Engineer: How does a nanobody grip a patch of helices and loops where greasy side chains lie among hydroxyls, amides and positive charges? The target is a BlaI/MecI/CopY family transcriptional regulator from Bacteroidota: MKSSKQENNTSEPTKSELEILQVLWQYGPSTVRFVNDKLNEQKREVNYMSTQKLMLIMLDKGFVTKDASQMTHIYKAAVDENKTKGFLLDRVVDNLFNGSASSLMMQLLGNKKISPEEMEEFKELIKKIDQKS

The starting nanobody is: QVQLVESGGGLVQAGGSLRLSCAASGSVSSINRRGWYRQAPGKERELVAAIDYLTDSTYYADSVKGRFTISRDNAKNTVYLQMNSLKPEDTAVYYCAAATDETDDPYWGQGTQVTVSS

Predicted structure:
Amino acid sequence: MKSSKQENNTSEPTKSELEILQVLWQYGPSTVRFVNDKLNEQKREVNYMSTQKLMLIMLDKGFVTKDASQMTHIYKAAVDENKTKGFLLDRVVDNLFNGSASSLMMQLLGNKKISPEEMEEFKELIKKIDQKS
Amino acid sequence: QVQLVESGGGLVQAGGSLRLSCAASGSVSSINRRGWYRQAPGKERELVAAIDYLTDSTYYADSVKGRFTISRDNAKNTVYLQMNSLKPEDTAVYYCAAATDETDDPYWGQGTQVTVSS
Repeated sequence: MKSSKQENNTSEPTKSELEILQVLWQYGPSTVRFVNDKLNEQKREVNYMSTQKLMLIMLDKGFVTKDASQMTHIYKAAVDENKTKGFLLDRVVDNLFNGSASSLMMQLLGNKKISPEEMEEFKELIKKIDQKS
Repeated sequence: QVQLVESGGGLVQAGGSLRLSCAASGSVSSINRRGWYRQAPGKERELVAAIDYLTDSTYYADSVKGRFTISRDNAKNTVYLQMNSLKPEDTAVYYCAAATDETDDPYWGQGTQVTVSS
């Protein structure tokens, strides 16, 4: 039985991995303790060992790098935030909405999670795009 | 709380060897990494070698790779630094350090002097 997985730089981050990346994108290079504290503060309850093990998995997957030249490791995101979010959005559009970005937008508008302020921002954005065409 | 006690330093001729020891006591179950730093006069403290308890991976500074070896004895809560082919540039106070999952700051030993004569 193979005991380790091959490196896969194109794999999609899991939900938990994305939570860690969001912390690293927002706060920059960080210790496991800092990431764990932010996860507990902002996302969900998770213990330190679980965070540490996941960050080691993410290191193997190429989602983060670490500086081991200090006693406490400093991790940073190894994947670009905008490219990662763009890639994930494209996958959602392709896989769940048959490549139709308008279908995704209709789903979001029907979800009732859009605040009145966000709705007005969307309307203004659409207006600006229409004026440019 | 973790207490660290170094031993094994001393004076040695260039090309010689020394073995440093660092015994840990207290809350040792929380230790996730052990290492050795050194500080030469007028220089900043640098990490020389470390061992990760979770992965068993090791780190060595480029200046000592191939000459120094870190190892551990879990039954004694002790780590060792085997220093071979010593050079005058290795002269420094050597400190052992331990990282835990309790804080970002390592625990430190008191230091042991290593002097390599030419």

Analyst: It has to cover the greasy parts while giving polar groups partners to replace the water they lose. All structures and binding effects here are computed, not measured. Numbering runs sequentially along each chain, not by an antibody scheme.

Engineer: What does changing the binder's alanine 98 to isoleucine, in CDR3, do?

Analyst: Predicted binding is about the same, so the starting design remains the incumbent. Ala98 only grazes target Met71, and the larger isoleucine finds no lasting contact.

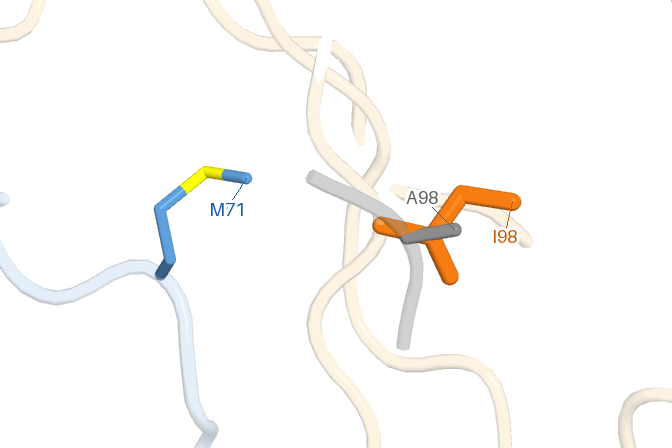
Alanine 98 to isoleucine near target Met71, with the old side chain gray, the new one orange and the target blue. Throughout, dashed lines are the polar contacts of just the one model drawn; only those that persist from model to model count as bonds in the text.

Engineer: And aspartate 101 to glutamate with proline 106 to leucine, both in CDR3?

Analyst: This mutant is far more likely to bind, by the model, and becomes the incumbent. Position 101 keeps its backbone hydrogen bond to target Arg33 and its contact with Tyr48, while 106 still rests against target Met71. Binder Tyr37 gains a hydrogen bond to target Gln70, and the binder's own Arg33 loses those to Ala68, Gln70 and His73. Neither change can be credited from this pair alone.

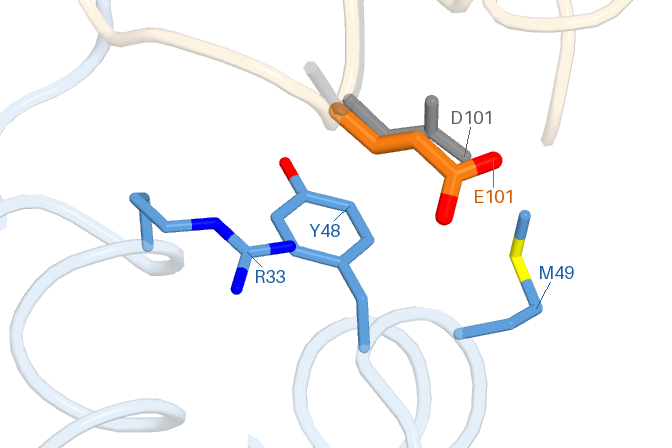
Aspartate 101 to glutamate, with target Arg33, Tyr48 and Met49.

Engineer: What about tyrosine 53 to phenylalanine in CDR2?

Analyst: It is predicted to impair binding and is dropped. Neither ring touches the target consistently, so the contacts don't explain the cost of removing the hydroxyl.

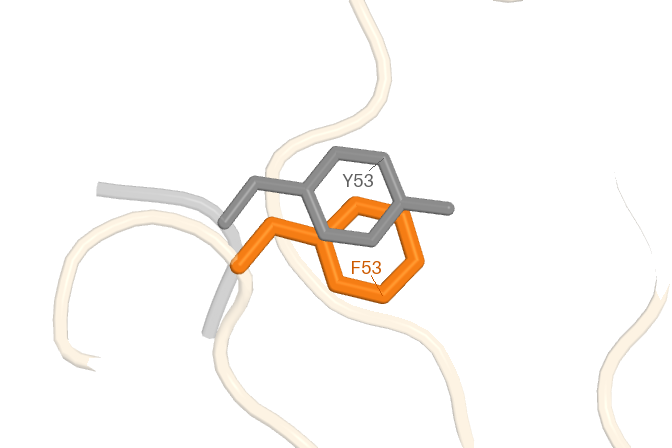
Tyrosine 53 to phenylalanine, with no target residue close enough to draw.

Engineer: Suppose glutamate 101 goes back to aspartate?

Analyst: The prediction hardly moves, and Glu101 stays. Both acids make the same contacts with target Arg33 and Tyr48. That points to Leu106 as the source of the earlier gain, perhaps because it fits against Met71 better than proline.

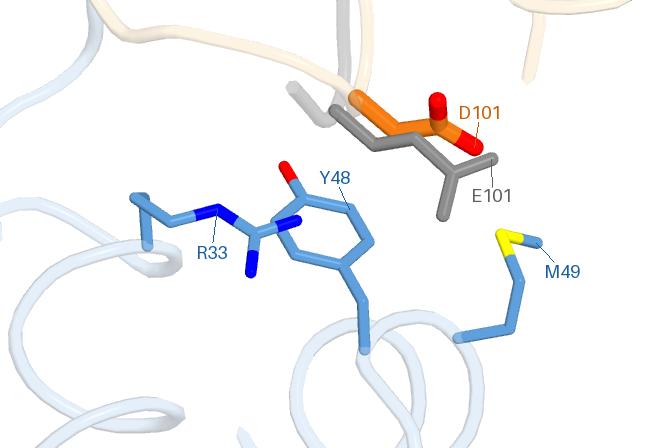
Glutamate 101 to aspartate, with target Arg33, Tyr48 and Met49.

Engineer: Then leucine 106 to phenylalanine?

Analyst: By the model, that mutant is less likely to bind, so leucine stays. The ring still meets target Met71, but binder Asp104 loses its hold on target Thr31, and binder Asn32 its hydrogen bond to Tyr48. Despite new contacts elsewhere, the bulk may displace useful neighbours.

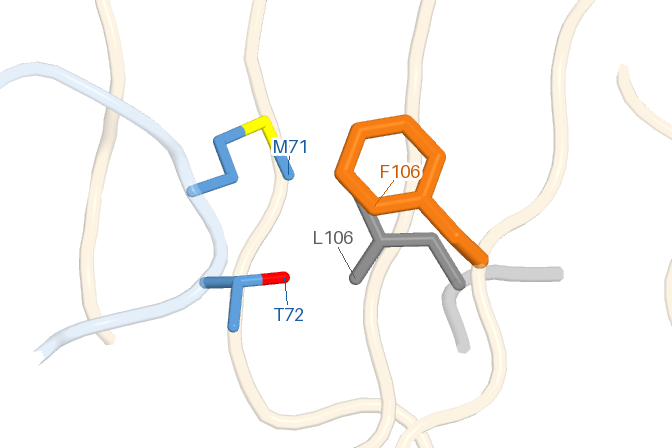
Leucine 106 to phenylalanine, beside target Met71 and Thr72.

Engineer: How does arginine 34 to isoleucine, in CDR1, fare?

Analyst: It is predicted to improve binding and joins the incumbent. Either residue only brushes target Met71, but binder Asn32 gains a hydrogen bond to target Gln52, and binder Ala99 settles against Met71. The benefit looks indirect, possibly through the way the loops sit.

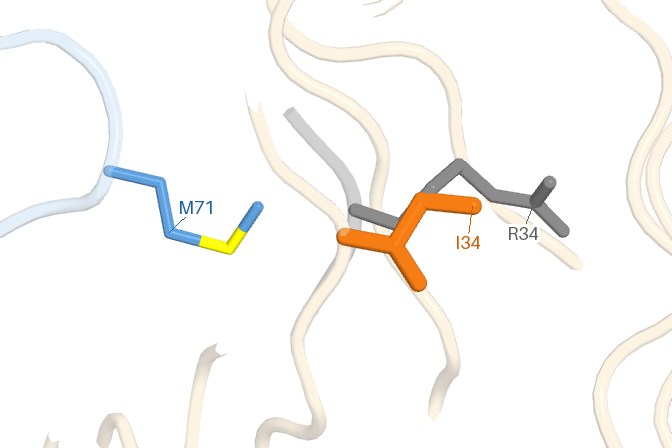
Arginine 34 to isoleucine, near target Met71.

Engineer: Alanine 50 to tryptophan, in CDR2?

Analyst: Binding becomes far less likely, by the model, and alanine stays. Ala50 lies at the edge of target Met71, and the mutant cannot be placed reliably on the target. A lack of room for the indole is plausible but unconfirmed.

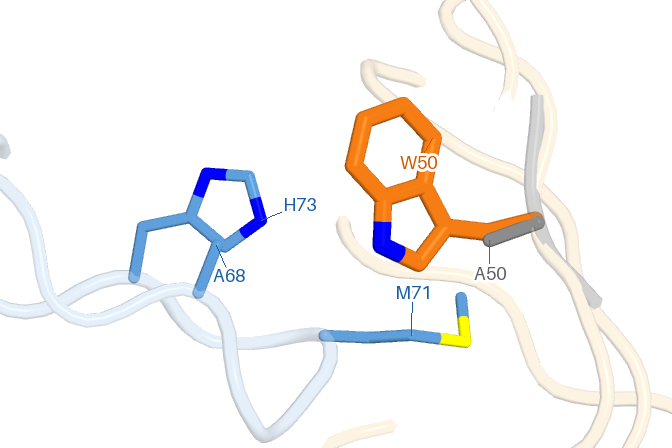
Alanine 50 to tryptophan, laid onto the incumbent's pose, with target Ala68, Met71 and His73.

Engineer: What of glycine 35 to aspartate in CDR1, with aspartate 104 to asparagine in CDR3?

Analyst: Together they are predicted to impair binding severely, and neither is kept. In the incumbent, Gly35 skims target Met71, while Asp104 forms a salt bridge with target Arg33 and hydrogen bonds to Thr31 and, through backbone, Thr72. The mutant has no dependable bound arrangement. Adding charge near methionine or removing it near arginine could be responsible.

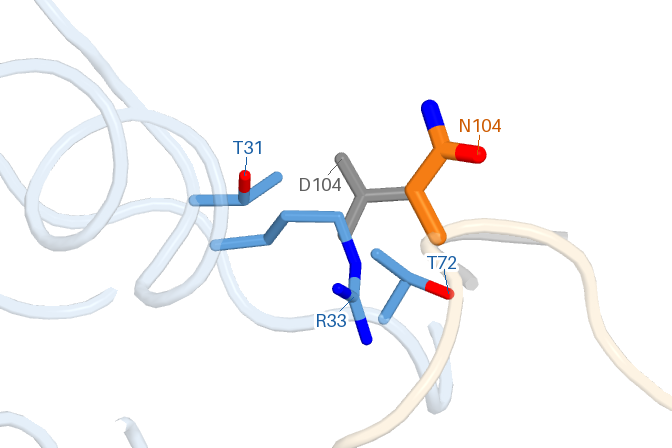
Aspartate 104 to asparagine, laid onto the incumbent's pose, with target Thr31, Arg33 and Thr72.

Engineer: And leucine 106 to aspartate?

Analyst: The model makes this mutant far less likely to bind, and it is set aside. Aspartate gains a hydrogen bond to target Thr72 but gives up Met71, as does binder Ala97. A polar bond apparently cannot replace that nonpolar cover.

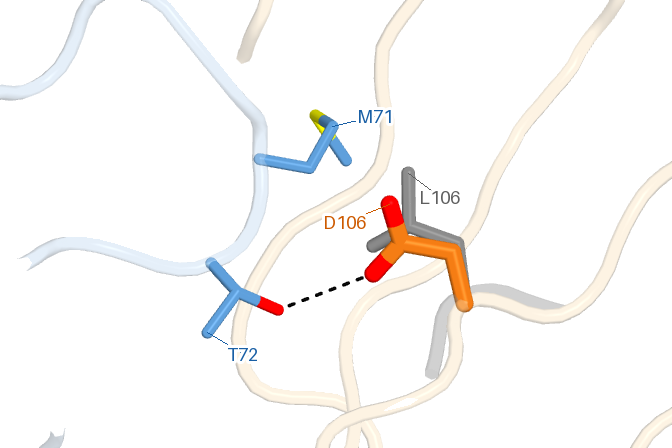
Leucine 106 to aspartate, beside target Met71 and Thr72.

Engineer: In the binder's CDR1, what about arginine 33 to valine plus isoleucine 34 to phenylalanine?

Analyst: The pair is predicted to impair binding greatly, so the incumbent stands. Valine touches target Met71 but lacks arginine's hydrogen bond to that residue's backbone and its contact with His73. Phe34 stays peripheral, and binder Asn32 loses its bonds to target Tyr48 and Gln52. The blame cannot be divided between the changes.

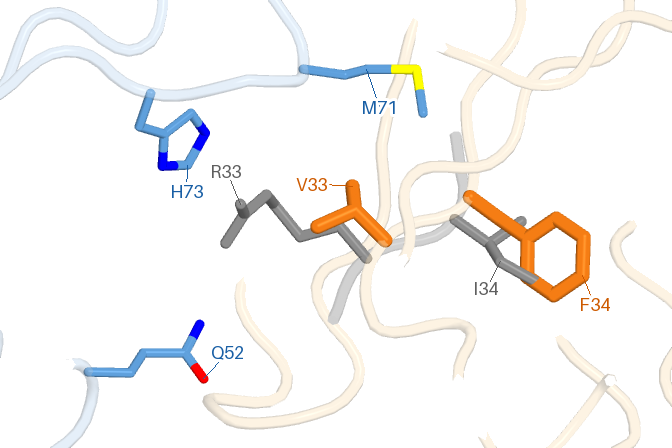
Arginine 33 to valine and isoleucine 34 to phenylalanine, with target Gln52, Met71 and His73.

Engineer: What happens with leucine 106 to alanine?

Analyst: It is much less likely to bind, by the model, and leucine remains. Alanine makes no stable target contact, and binder Asn32 loses its bond to target Gln52. A methyl group seems too short to reach Met71.

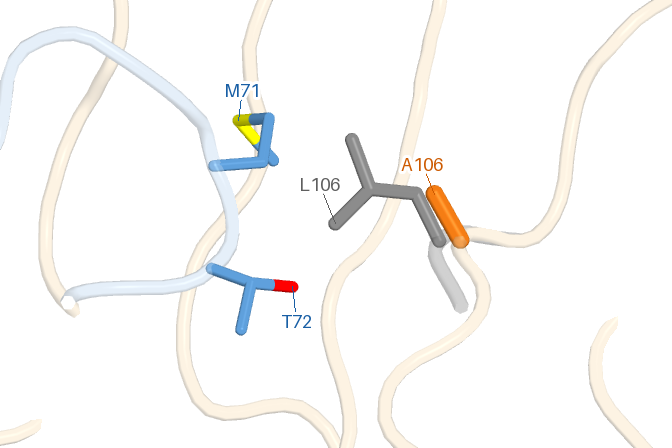
Leucine 106 to alanine, beside target Met71 and Thr72.

Engineer: Threonine 100 to lysine with aspartate 104 to serine, both in CDR3?

Analyst: They are predicted to impair binding sharply and are discarded. Thr100 grazes target Tyr48, whereas lysine has no regular partner. Serine merely brushes target Thr72, without aspartate's links to Thr31 and Arg33, and binder Ala97 and Ala99 leave Met71. Losing the acid is a likely cause, though lysine may contribute.

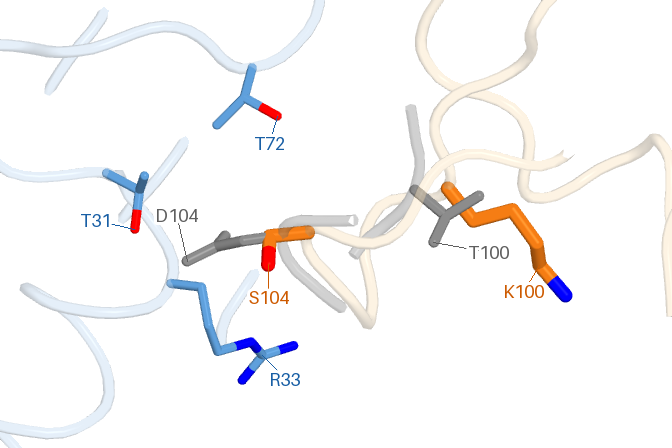
Aspartate 104 to serine and threonine 100 to lysine, with target Thr31, Arg33 and Thr72.

Engineer: How about glutamate 102 to tryptophan, in the same loop?

Analyst: Modelled binding is essentially unchanged, so glutamate stays. Both residues make only glancing contact with target Arg33, which may explain why such different chemistry is tolerated.

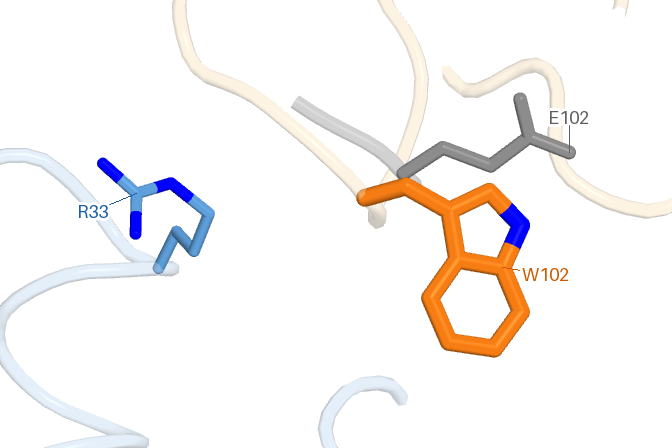
Glutamate 102 to tryptophan, near target Arg33.

Engineer: And glycine 35 to serine, with aspartate 52 to tyrosine in CDR2?

Analyst: That mutant is far less likely to bind, by the model, and is not kept. Gly35 and Asp52 scarcely reach target Met71 and His73, respectively. Both replacements add bulk and might crowd that loop, but there is no trustworthy complex to show it.

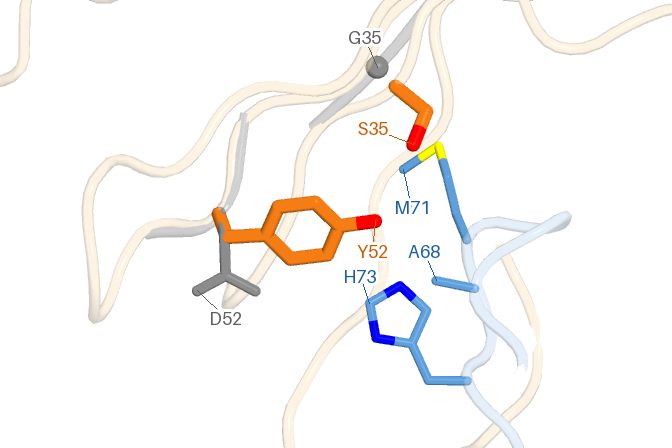
Aspartate 52 to tyrosine and glycine 35 to serine, laid onto the incumbent's pose, with target Ala68, Met71 and His73.

Engineer: What does asparagine 32 to aspartate do in CDR1?

Analyst: It is predicted to improve binding and is carried forward. Aspartate keeps the hydrogen bonds to target Tyr48 and Gln52 and now also leans against Tyr48, while binder Arg33 gains contact with Met71. A carboxylate may accept those bonds more strongly than the similarly sized amide.

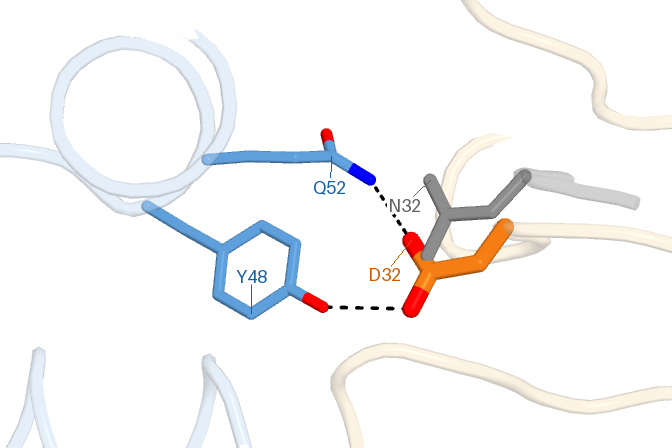
Asparagine 32 to aspartate, with target Tyr48 and Gln52.

Engineer: And aspartate 104 to glutamine?

Analyst: This is predicted to impair binding heavily, so aspartate stays. The longer, neutral side chain loses the salt bridge to target Arg33, and the hydrogen bonds to Thr31 and Thr72 go too. Binder Asp32 also loses its bond to Gln52, and new polar contacts elsewhere seem not to compensate. This change isolates position 104, suggesting that its charge, its short reach or both matter.

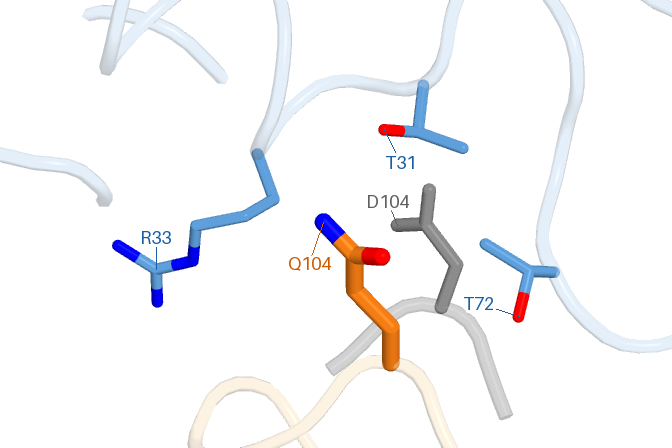
Aspartate 104 to glutamine, with target Thr31, Arg33 and Thr72.

Engineer: Which design comes out best?

Analyst: The one combining asparagine 32 to aspartate, arginine 34 to isoleucine, aspartate 101 to glutamate and proline 106 to leucine. By the model, it is far more likely to bind than the start, and its interface is predicted with confidence: QVQLVESGGGLVQAGGSLRLSCAASGSVSSIDRIGWYRQAPGKERELVAAIDYLTDSTYYADSVKGRFTISRDNAKNTVYLQMNSLKPEDTAVYYCAAATEETDDLYWGQGTQVTVSS

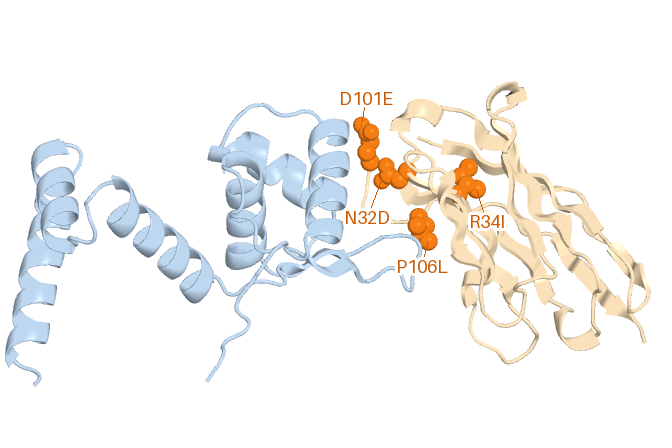
The final complex, with the target pale blue, the binder pale orange and side chains that differ from the start as orange spheres.

Engineer: So what does this target want from a binder?

Analyst: The predictions favor enclosing target Met71 with binder Arg33, Ala97, Ala99, Leu106 and the framework's Tyr37 and Leu47, while Arg33 and Tyr37 also hydrogen-bond to its backbone. At 106 they prefer a medium aliphatic side chain, with leucine ahead of proline, alanine, phenylalanine and aspartate.

Around that core they favor short acids: Asp104 facing target Thr31 and Arg33, and Asp32 facing target Tyr48 and Gln52. They also prefer isoleucine to arginine at 34 and tyrosine to phenylalanine at 53, despite little direct contact. Position 101 accepts either acid, and 102 tolerates tryptophan. They argue against tryptophan at 50 and against giving up Asp104. Replacing binder Arg33, Gly35 or Asp52 also looks risky, though that evidence comes only from paired changes.